Target, the divalent-cation tolerance protein CutA from bacteria (possibly one domain of it): MSEAVRVVLCTCPDQDVAESIAESLVARRLAACVNILPGVMSVYRWQDVIEKEEEVQLLIKTTDERMAELVEQILFEHPYDVPEVIAPPAVDGHDAYLEWVRQCTRVQQ
Starting binder, a nanobody: QVQLQESGGGLVQAGGSLRLSCAVSGIIFSEYNMYWYRQAPGKQRELVAIIRRNGLTNYADSAKGRFTISRDNTKNTVYLQMDNLKPEDTAVYYCNAVNANGNYWGQGTQVTVSS

Computed backbone of the complex, before any changes:
């Protein structure tokens, strides 16, 4: 059975943090690819104040097998106490691309 | 050829201190984020501390308040100051360098904390 591919959403405070996390995840084979989308404006309530901050969004392509370790790595590397790290349900799509993601994220001995 | 060489490990009594060093060659050290990991016998390797190329740090909960990571880009060296050591800190400690161009590991240095 093919391992399910996941897209993980993670929001970073700036480009330097986003690049550092993305590089770490790909280099460790925790992700196949990370898109880094600058120019995101986040609007949220914190301590009863609505805030607006410019942030950077990561779209992370990985698999269910690597999800636990991927989240642990992000939480450790991310500067926020409670960073956005969320994953929608498993994806479907172009089989060759999904297989490439599985190959890139296999644990190497 | 990239080399990461850890040193400073050894045997120490509980409550004592050690300073680990990792000397790095074969890369542009200032462009790498540096990590310390450790692995106790029969356990999985765990992340202890990070110092980013911009100098910002983070620590595992088990290390906060006791361990300090630092780097000296002029000496291509990363350090881990370990204070108030406990027997559960006993492990092989590994230096790790990561950026877009590579993911490199040292061979490790043994830290043993006796009660």
């Amino acid at each position: 059975m093919s391992e399910a591919v996941r897209v993980v959403l993670c929001t970073c405070p700036d480009q330097d943090v986003a690049e550092s996390i993305a590089e770490s995840l790909v280099a460790r084979r925790l992700a196949a690819c990370v898109n880094i989308l600058p120019g995101v404006m986040s609007v949220y309530r914190w301590q009863d104040v609505i805030e607006k901050e410019e942030e950077v969004q990561l779209l992370i392509k990985t698999t269910d097998e690597r999800m636990a370790e991927l989240v642990e790595q992000i939480l450790f590397e991310h500067p926020y106490d409670v960073p956005e790290v969320i994953a929608p349900p498993a994806v479907d799509g172009h089989d060759a691309y999904l297989e490439w993601v599985r190959q890139c994220t296999r644990v190497q001995q | 050829q990239v080399q990461l060489q850890e040193s400073g490990g050894g045997l120490v009594q509980a409550g004592g201190s050690l300073r680990l060093s990792c000397a790095v060659s074969g890369i542009i050290f200032s462009e790498y984020n540096m990590y310390w990991y450790r692995q106790a016998p029969g356990k999985q390797r765990e992340l202890v501390a990070i110092i980013r190329r911009n100098g910002l740090t983070n620590y595992a909960d088990s290390a906060k308040g006791r361990f300090t990571i630092s780097r000296d880009n002029t000496k291509n060296t990363v350090y881990l100051q370990m204070d108030n050591l406990k027997p559960e800190d006993t492990a092989v400690y590994y230096c790790n360098a990561v950026n877009a161009n590579g993911n490199y590991w040292g061979q490790g240095t043994q830290v043993t904390v006796s009660s």

Every structure and every outcome below is computed; nothing here has been measured, and whether any of these designs really binds is unknown. Residues are numbered sequentially along each chain, so the nanobody numbers are not the ones from standard antibody schemes.

The site on CutA is built from helices. One stretch supplies D16, V17, E19, S20, I21, E23, S24, A27 and R28; another supplies Q73, F76 and E77. It is a mixed surface: acidic at E19, E23 and E77, basic at R28, greasy at F76, and small at S20, S24 and A27.

The starting nanobody meets it with all three loops and some framework. In CDR1, N33 hydrogen-bonds to the target's S20, and Y35 lies against R28 and E77 while hydrogen-bonding to E77. Framework Y37 works on R28 and Q73, and L47 and A60 rest on F76. In CDR2, I50 covers F76 and E77, R52 and N58 hydrogen-bond to the backbone of E77 and F76 respectively, and R53 forms a salt bridge with E23. In CDR3, N96 hydrogen-bonds to R28, A100 sits on E23, and N103 sits on A27. Each design below edits the incumbent, the best design so far, which at first is this one.

The first design makes the edit I50N, in CDR2. If the binder is edited this way, it is predicted to bind the target just as strongly, so the incumbent stays. The isoleucine rests on the target's F76 and E77; the smaller, polar asparagine keeps only F76. Nearby, the binder's N58 gives up its hydrogen bond to the F76 backbone and settles against E77 instead. Polar for greasy looks like a poor trade beside a phenylalanine, yet the prediction shows no cost, and the contacts don't say why.

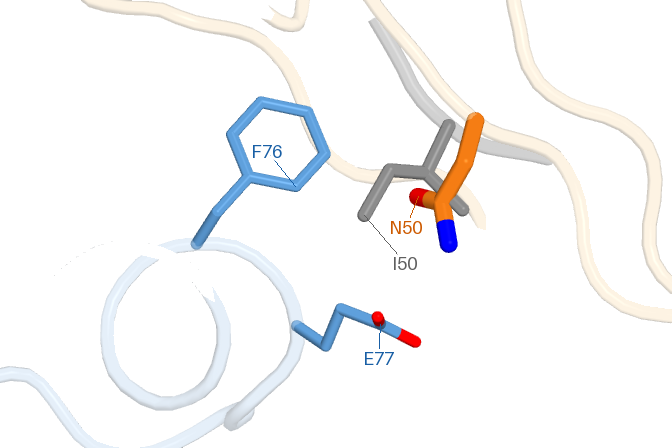
Close-up of I50N, with the old side chain in gray, the new one in orange, and the target's F76 and E77 in blue. The close-ups each come from a single predicted structure, whose polar contacts are dashed; the discussion ignores those that don't recur across predictions.

Next comes Y35L, in CDR1. Against the target, this variant is predicted to perform far worse than the incumbent, which stays. Y35 touches both R28 and E77 and hydrogen-bonds to E77. With leucine there, the model finds no pose it can trust, so there are no new contacts to read. A likely reason is that leucine has neither the aromatic ring nor the hydroxyl, and so cannot replace the hydrogen bond to E77.

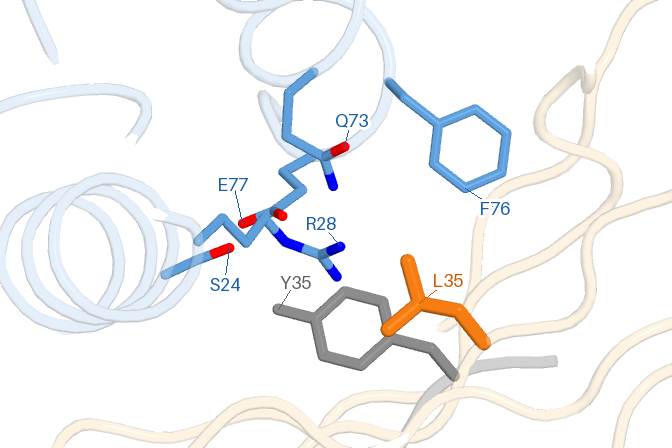
Close-up of Y35L, with the target's S24, R28, Q73, F76 and E77.

R52W moves back to CDR2. Model output for this edit: impaired binding to the target, and the incumbent stays. The arginine hydrogen-bonds to the backbone of E77. The tryptophan loses that bond and lies against V17 and E77 instead. More surface is touched, but the prediction still falls; perhaps so bulky a side chain fits this spot poorly.

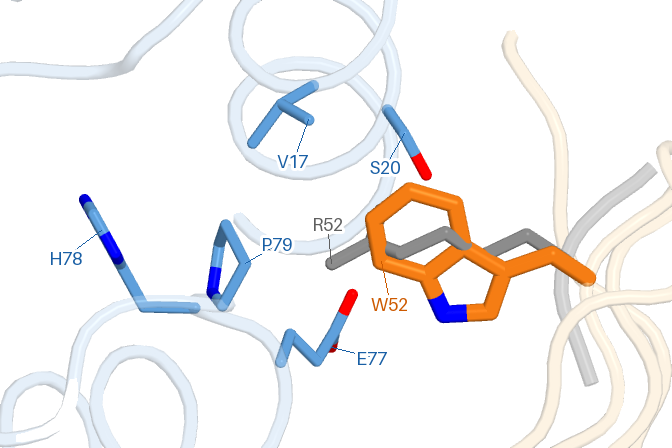
Close-up of R52W, with the target's V17, S20, E77, H78 and P79.

Y59S trims a large aromatic at the end of CDR2 to a small polar residue. The interface with the target after this edit is predicted to be about as stable as before, and the incumbent stays. Y59 only grazes F76, and so does the serine. The binder's R53 picks up a hydrogen bond to S20, without a visible gain in the prediction. A side chain with so little contact probably has little to lose.

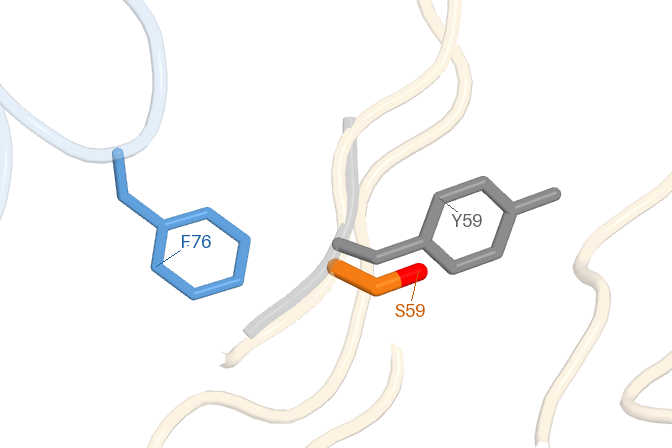
Close-up of Y59S, with the target's F76.

L56G, also in CDR2, swaps a greasy side chain for none at all. If the binder is edited this way, it is predicted to bind the target more strongly, and L56G is carried forward into a new incumbent. Neither the leucine nor the glycine has a lasting contact with CutA, and no other contact is recorded as changing. The contacts therefore leave this improvement unexplained.

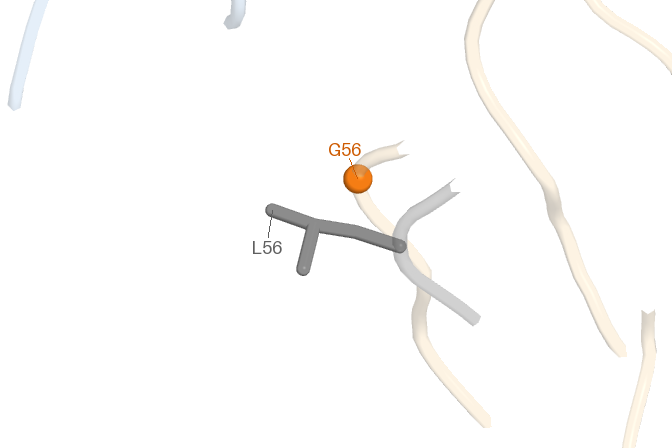
Close-up of L56G, where no target residue is close enough to be drawn.

I50F returns to position 50, now with G56 in place. Against the target, this variant is predicted to perform better than the incumbent, and it becomes the new one, carrying both L56G and I50F. In the previous incumbent, I50 touches only E77; F50 reaches F76 as well. Around it, Y35 gains a hydrogen bond to S24 and contact with R28, while N58 gains contact with F76 but loses a hydrogen bond to the backbone of H78. The larger aromatic side chain plausibly suits the greasy surface of F76.

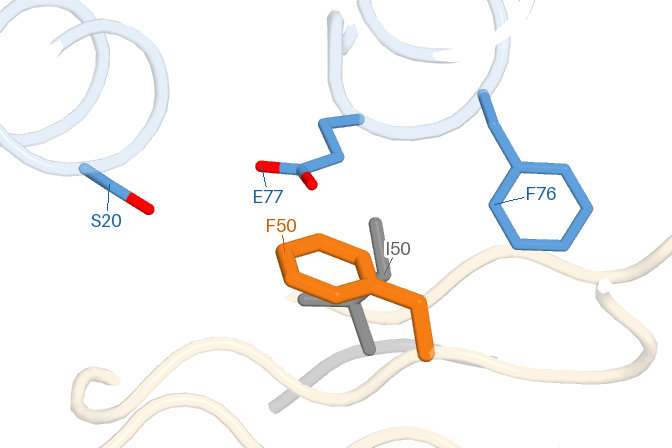
Close-up of I50F, with the target's S20, F76 and E77.

V98I adds a little bulk in CDR3. Model output for this edit: unaltered binding to the target, so the incumbent stays. The valine touches S24, and the isoleucine spreads over S24, A27 and R28. The additional contact earns nothing in the prediction, a reminder that a longer contact list is not automatically a better interface.

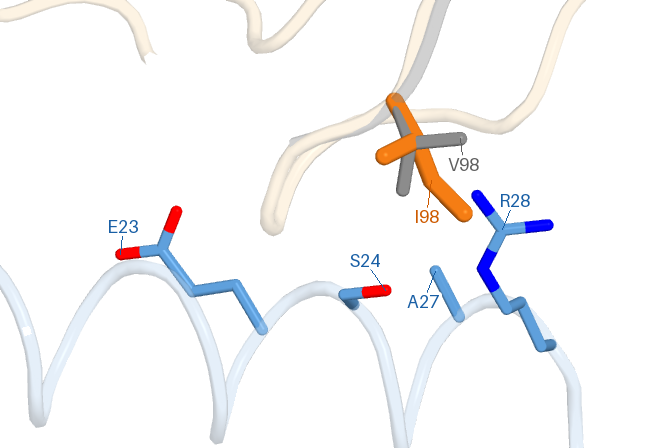
Close-up of V98I, with the target's E23, S24, A27 and R28.

N58D, in CDR2, exchanges a neutral side chain for an acidic one of nearly the same size. The interface with the target after this edit is predicted to be less stable, and the incumbent stays. N58 hydrogen-bonds to the backbone of F76 and rests on its side chain. D58 does neither, keeping only marginal contact with F76 and H78. Elsewhere, Y35 loses its hydrogen bond to S24 and R52 its contact with S20. Since size hardly changes, the new negative charge, close to the target's acidic E77, is the likelier culprit.

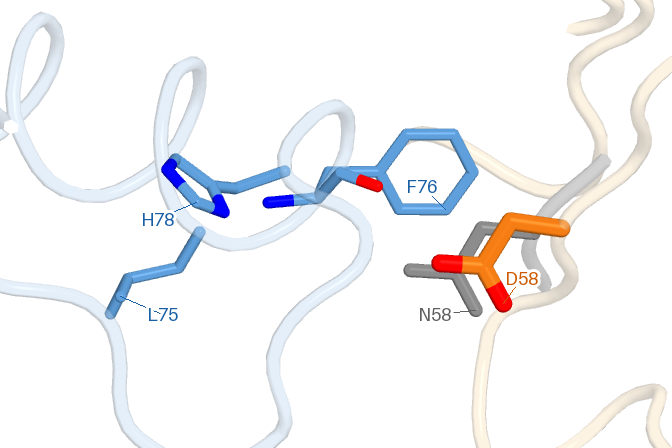
Close-up of N58D, with the target's L75, F76 and H78.

N96L, in CDR3, replaces a polar side chain with a greasy one. If the binder is edited this way, it is predicted to bind the target far less strongly, and the incumbent stays. N96 hydrogen-bonds to R28. Leucine's side chain cannot form such a bond, which probably matters next to a charged arginine. Again the model offers no dependable pose, so what replaces the lost contact is unknown.

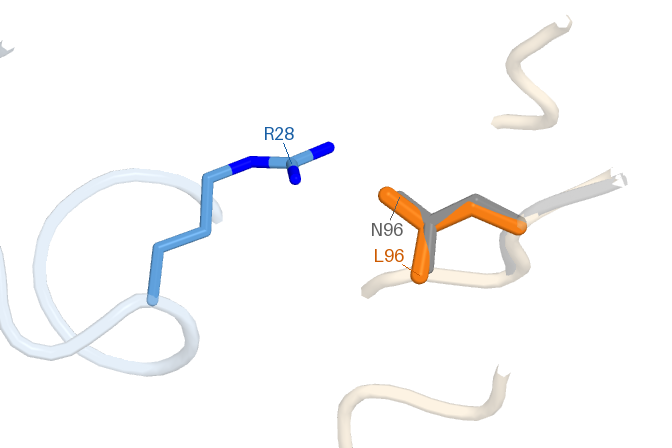
Close-up of N96L, laid onto the earlier design's pose, with the target's R28.

R52F puts a different aromatic at position 52, this time alongside G56 and F50. Against the target, this variant is predicted to perform better than the incumbent, and it takes over with L56G, I50F and R52F together. R52 hydrogen-bonds to S20 and to the backbone of E77; F52 gives up both bonds and simply lies against S20 and E77. Elsewhere, Y37 gains contact with R28, R53 a salt bridge with E19, and N103 a hydrogen bond to the backbone of A27, while the backbone of A100 loses its hydrogen bond to E23. Phenylalanine is smaller than the tryptophan tried here earlier, which may help it fit, but the surrounding sequence has changed too, so the comparison is not clean.

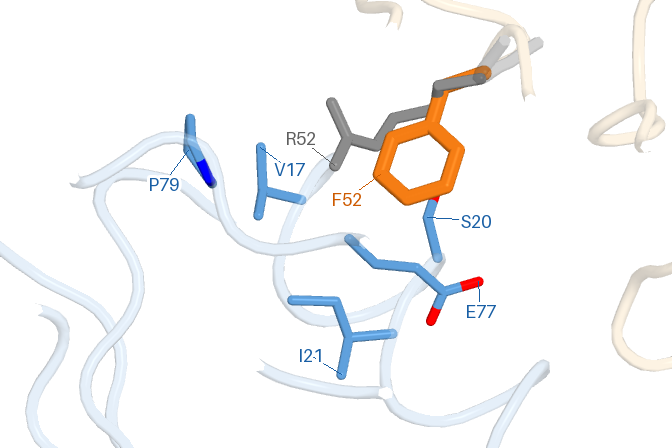
Close-up of R52F, with the target's V17, S20, I21, E77 and P79.

N99G strips a side chain from CDR3. Model output for this edit: unaltered binding to the target, and the incumbent stays. N99 has only slight contact with E23, and the glycine is no different. V98 moves onto E23, while A100 loses E23 and A60 loses F76. These shifts appear to cancel out.

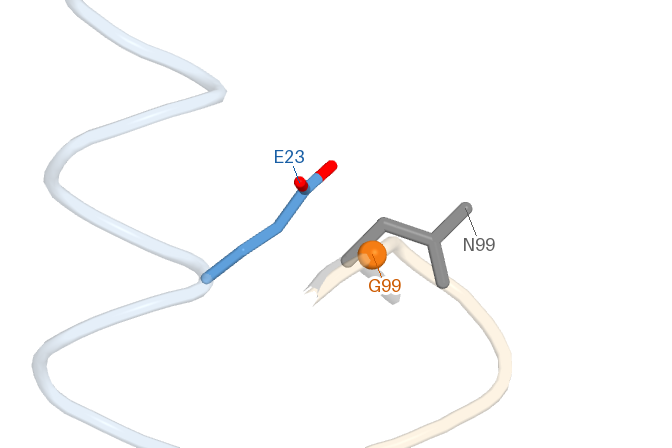
Close-up of N99G, with the target's E23.

N99S tests the same position with a small polar side chain. The interface with the target after this edit is predicted to be as stable as before, and the incumbent stays. The serine touches E23 as lightly as the asparagine does, and nothing else is recorded as moving. Position 99 seems to contribute little through its side chain.

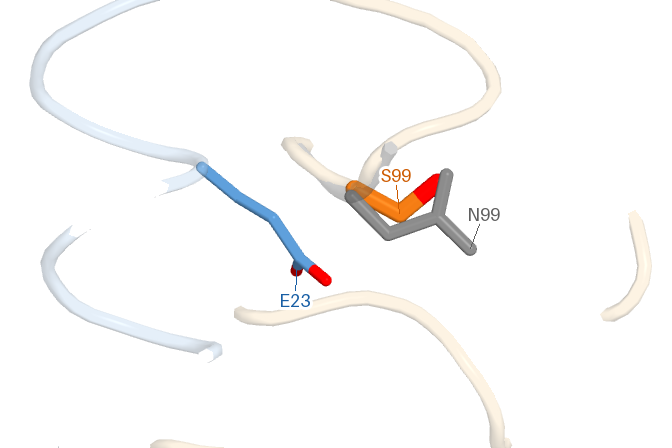
Close-up of N99S, with the target's E23.

Y59W goes the opposite way from the earlier serine, making the side chain larger. If the binder is edited this way, it is predicted to bind the target just as strongly, so the incumbent stays. The tryptophan skims F76 much as the tyrosine does. Small or large, the side chain at 59 seems to lie at the margin of the interface.

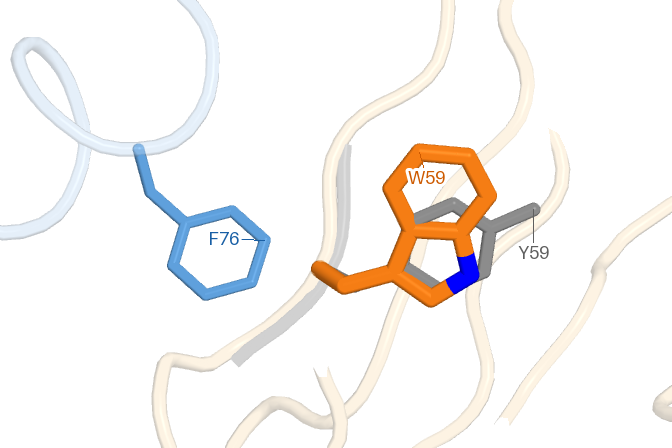
Close-up of Y59W, with the target's F76.

Y35E places an acid in CDR1 where leucine was tried before. Against the target, this variant is predicted to perform far worse than the incumbent, which stays. Y35 still touches R28 and E77 and hydrogen-bonds to E77. With glutamate the model again has no pose to trust. The edit removes the aromatic ring and sets a negative charge beside the target's own E77, where like charges would be expected to repel.

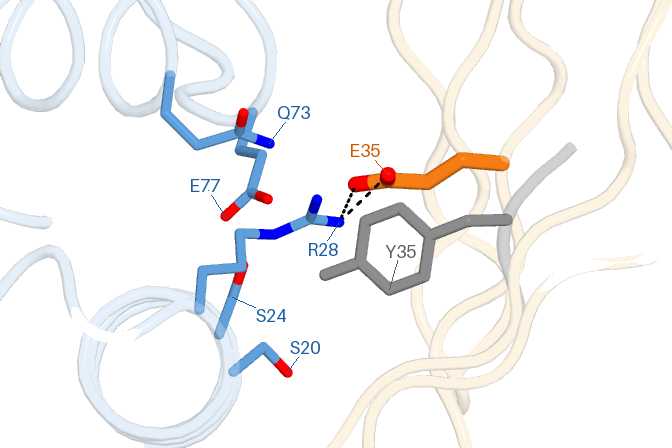
Close-up of Y35E, with the target's S20, S24, R28, Q73 and E77.

F50I reverses one of the incumbent's edits while leaving G56 and F52 in place. Model output for this edit: strongly impaired binding to the target, so F50 stays. Both side chains rest on F76 and E77, so the direct contacts look alike. The differences lie around them: Y37 loses its contact with R28 but gains a hydrogen bond to Q73, R53 loses its salt bridge with E19, N58 loses its contact with F76, and V98 gains S24. Isoleucine's smaller, non-aromatic side chain may support these neighbors less well.

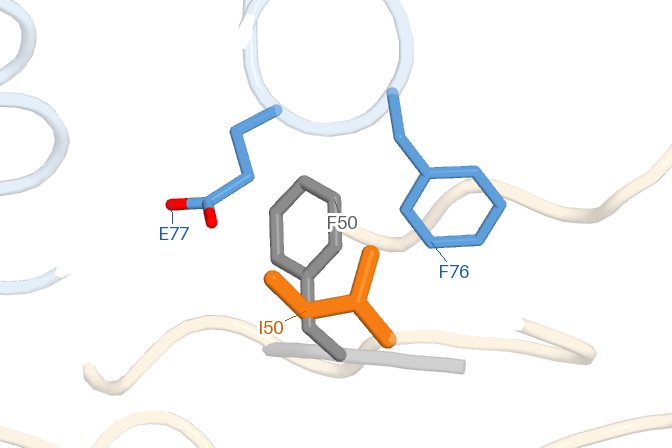
Close-up of F50I, with the target's F76 and E77.

I28T, the last design, makes a greasy CDR1 residue polar. The interface with the target after this edit is predicted to be as stable as before, and the incumbent stays. Neither side chain has a lasting contact with CutA, which fits the lack of effect.

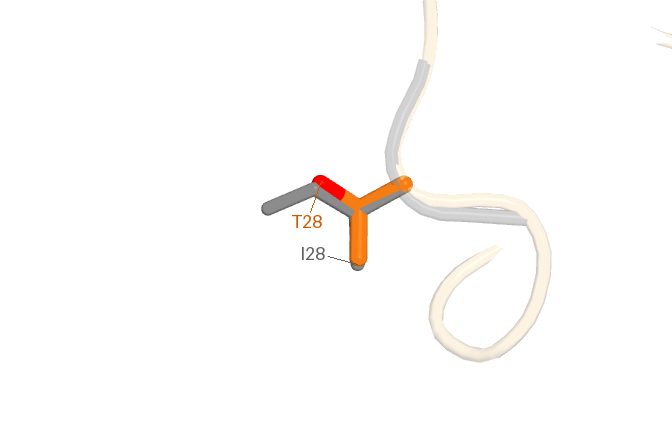
Close-up of I28T, where no target residue is close enough to be drawn.

The overall best is therefore the design carrying L56G, I50F and R52F, predicted to bind far better than the start, with moderate confidence in its modelled interface.

Final binder: QVQLQESGGGLVQAGGSLRLSCAVSGIIFSEYNMYWYRQAPGKQRELVAFIFRNGGTNYADSAKGRFTISRDNTKNTVYLQMDNLKPEDTAVYYCNAVNANGNYWGQGTQVTVSS

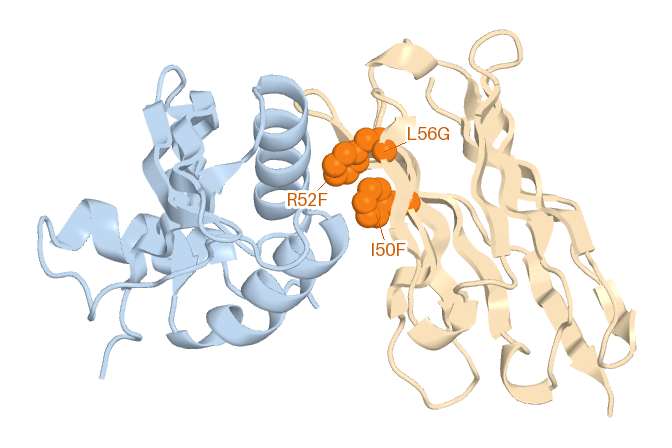
The whole final complex, with the target in pale blue, the binder in pale orange, and the side chains that differ from the start as orange spheres.

What does this site want from a binder? The predictions favor a tyrosine at 35, against R28 and E77; leucine and glutamate both fare far worse. They favor phenylalanine at 50, over F76 and E77: it helps when added and costs a great deal when removed, though asparagine matched isoleucine in the original design. At 52, phenylalanine against S20 and E77 is favored once G56 and F50 are present, whereas tryptophan did worse without them. At 58 and 96, asparagine is preferred, the first for F76 and its backbone, the second for R28, each judged from a single replacement. Glycine at 56 helps for reasons the contacts don't show.

R53 also looks well matched to the acidic E19 and E23, and N33, Y37, L47, A60, A100 and N103 complete the modelled interface, but none of these was edited. Positions 28, 59, 98 and 99 tolerated every change tried, so they are reasonable places to alter for other purposes. The things to avoid are extra negative charge at 35 or 58, near E77, and a purely greasy side chain at 35 or 96, where a polar partner on the target would go unanswered.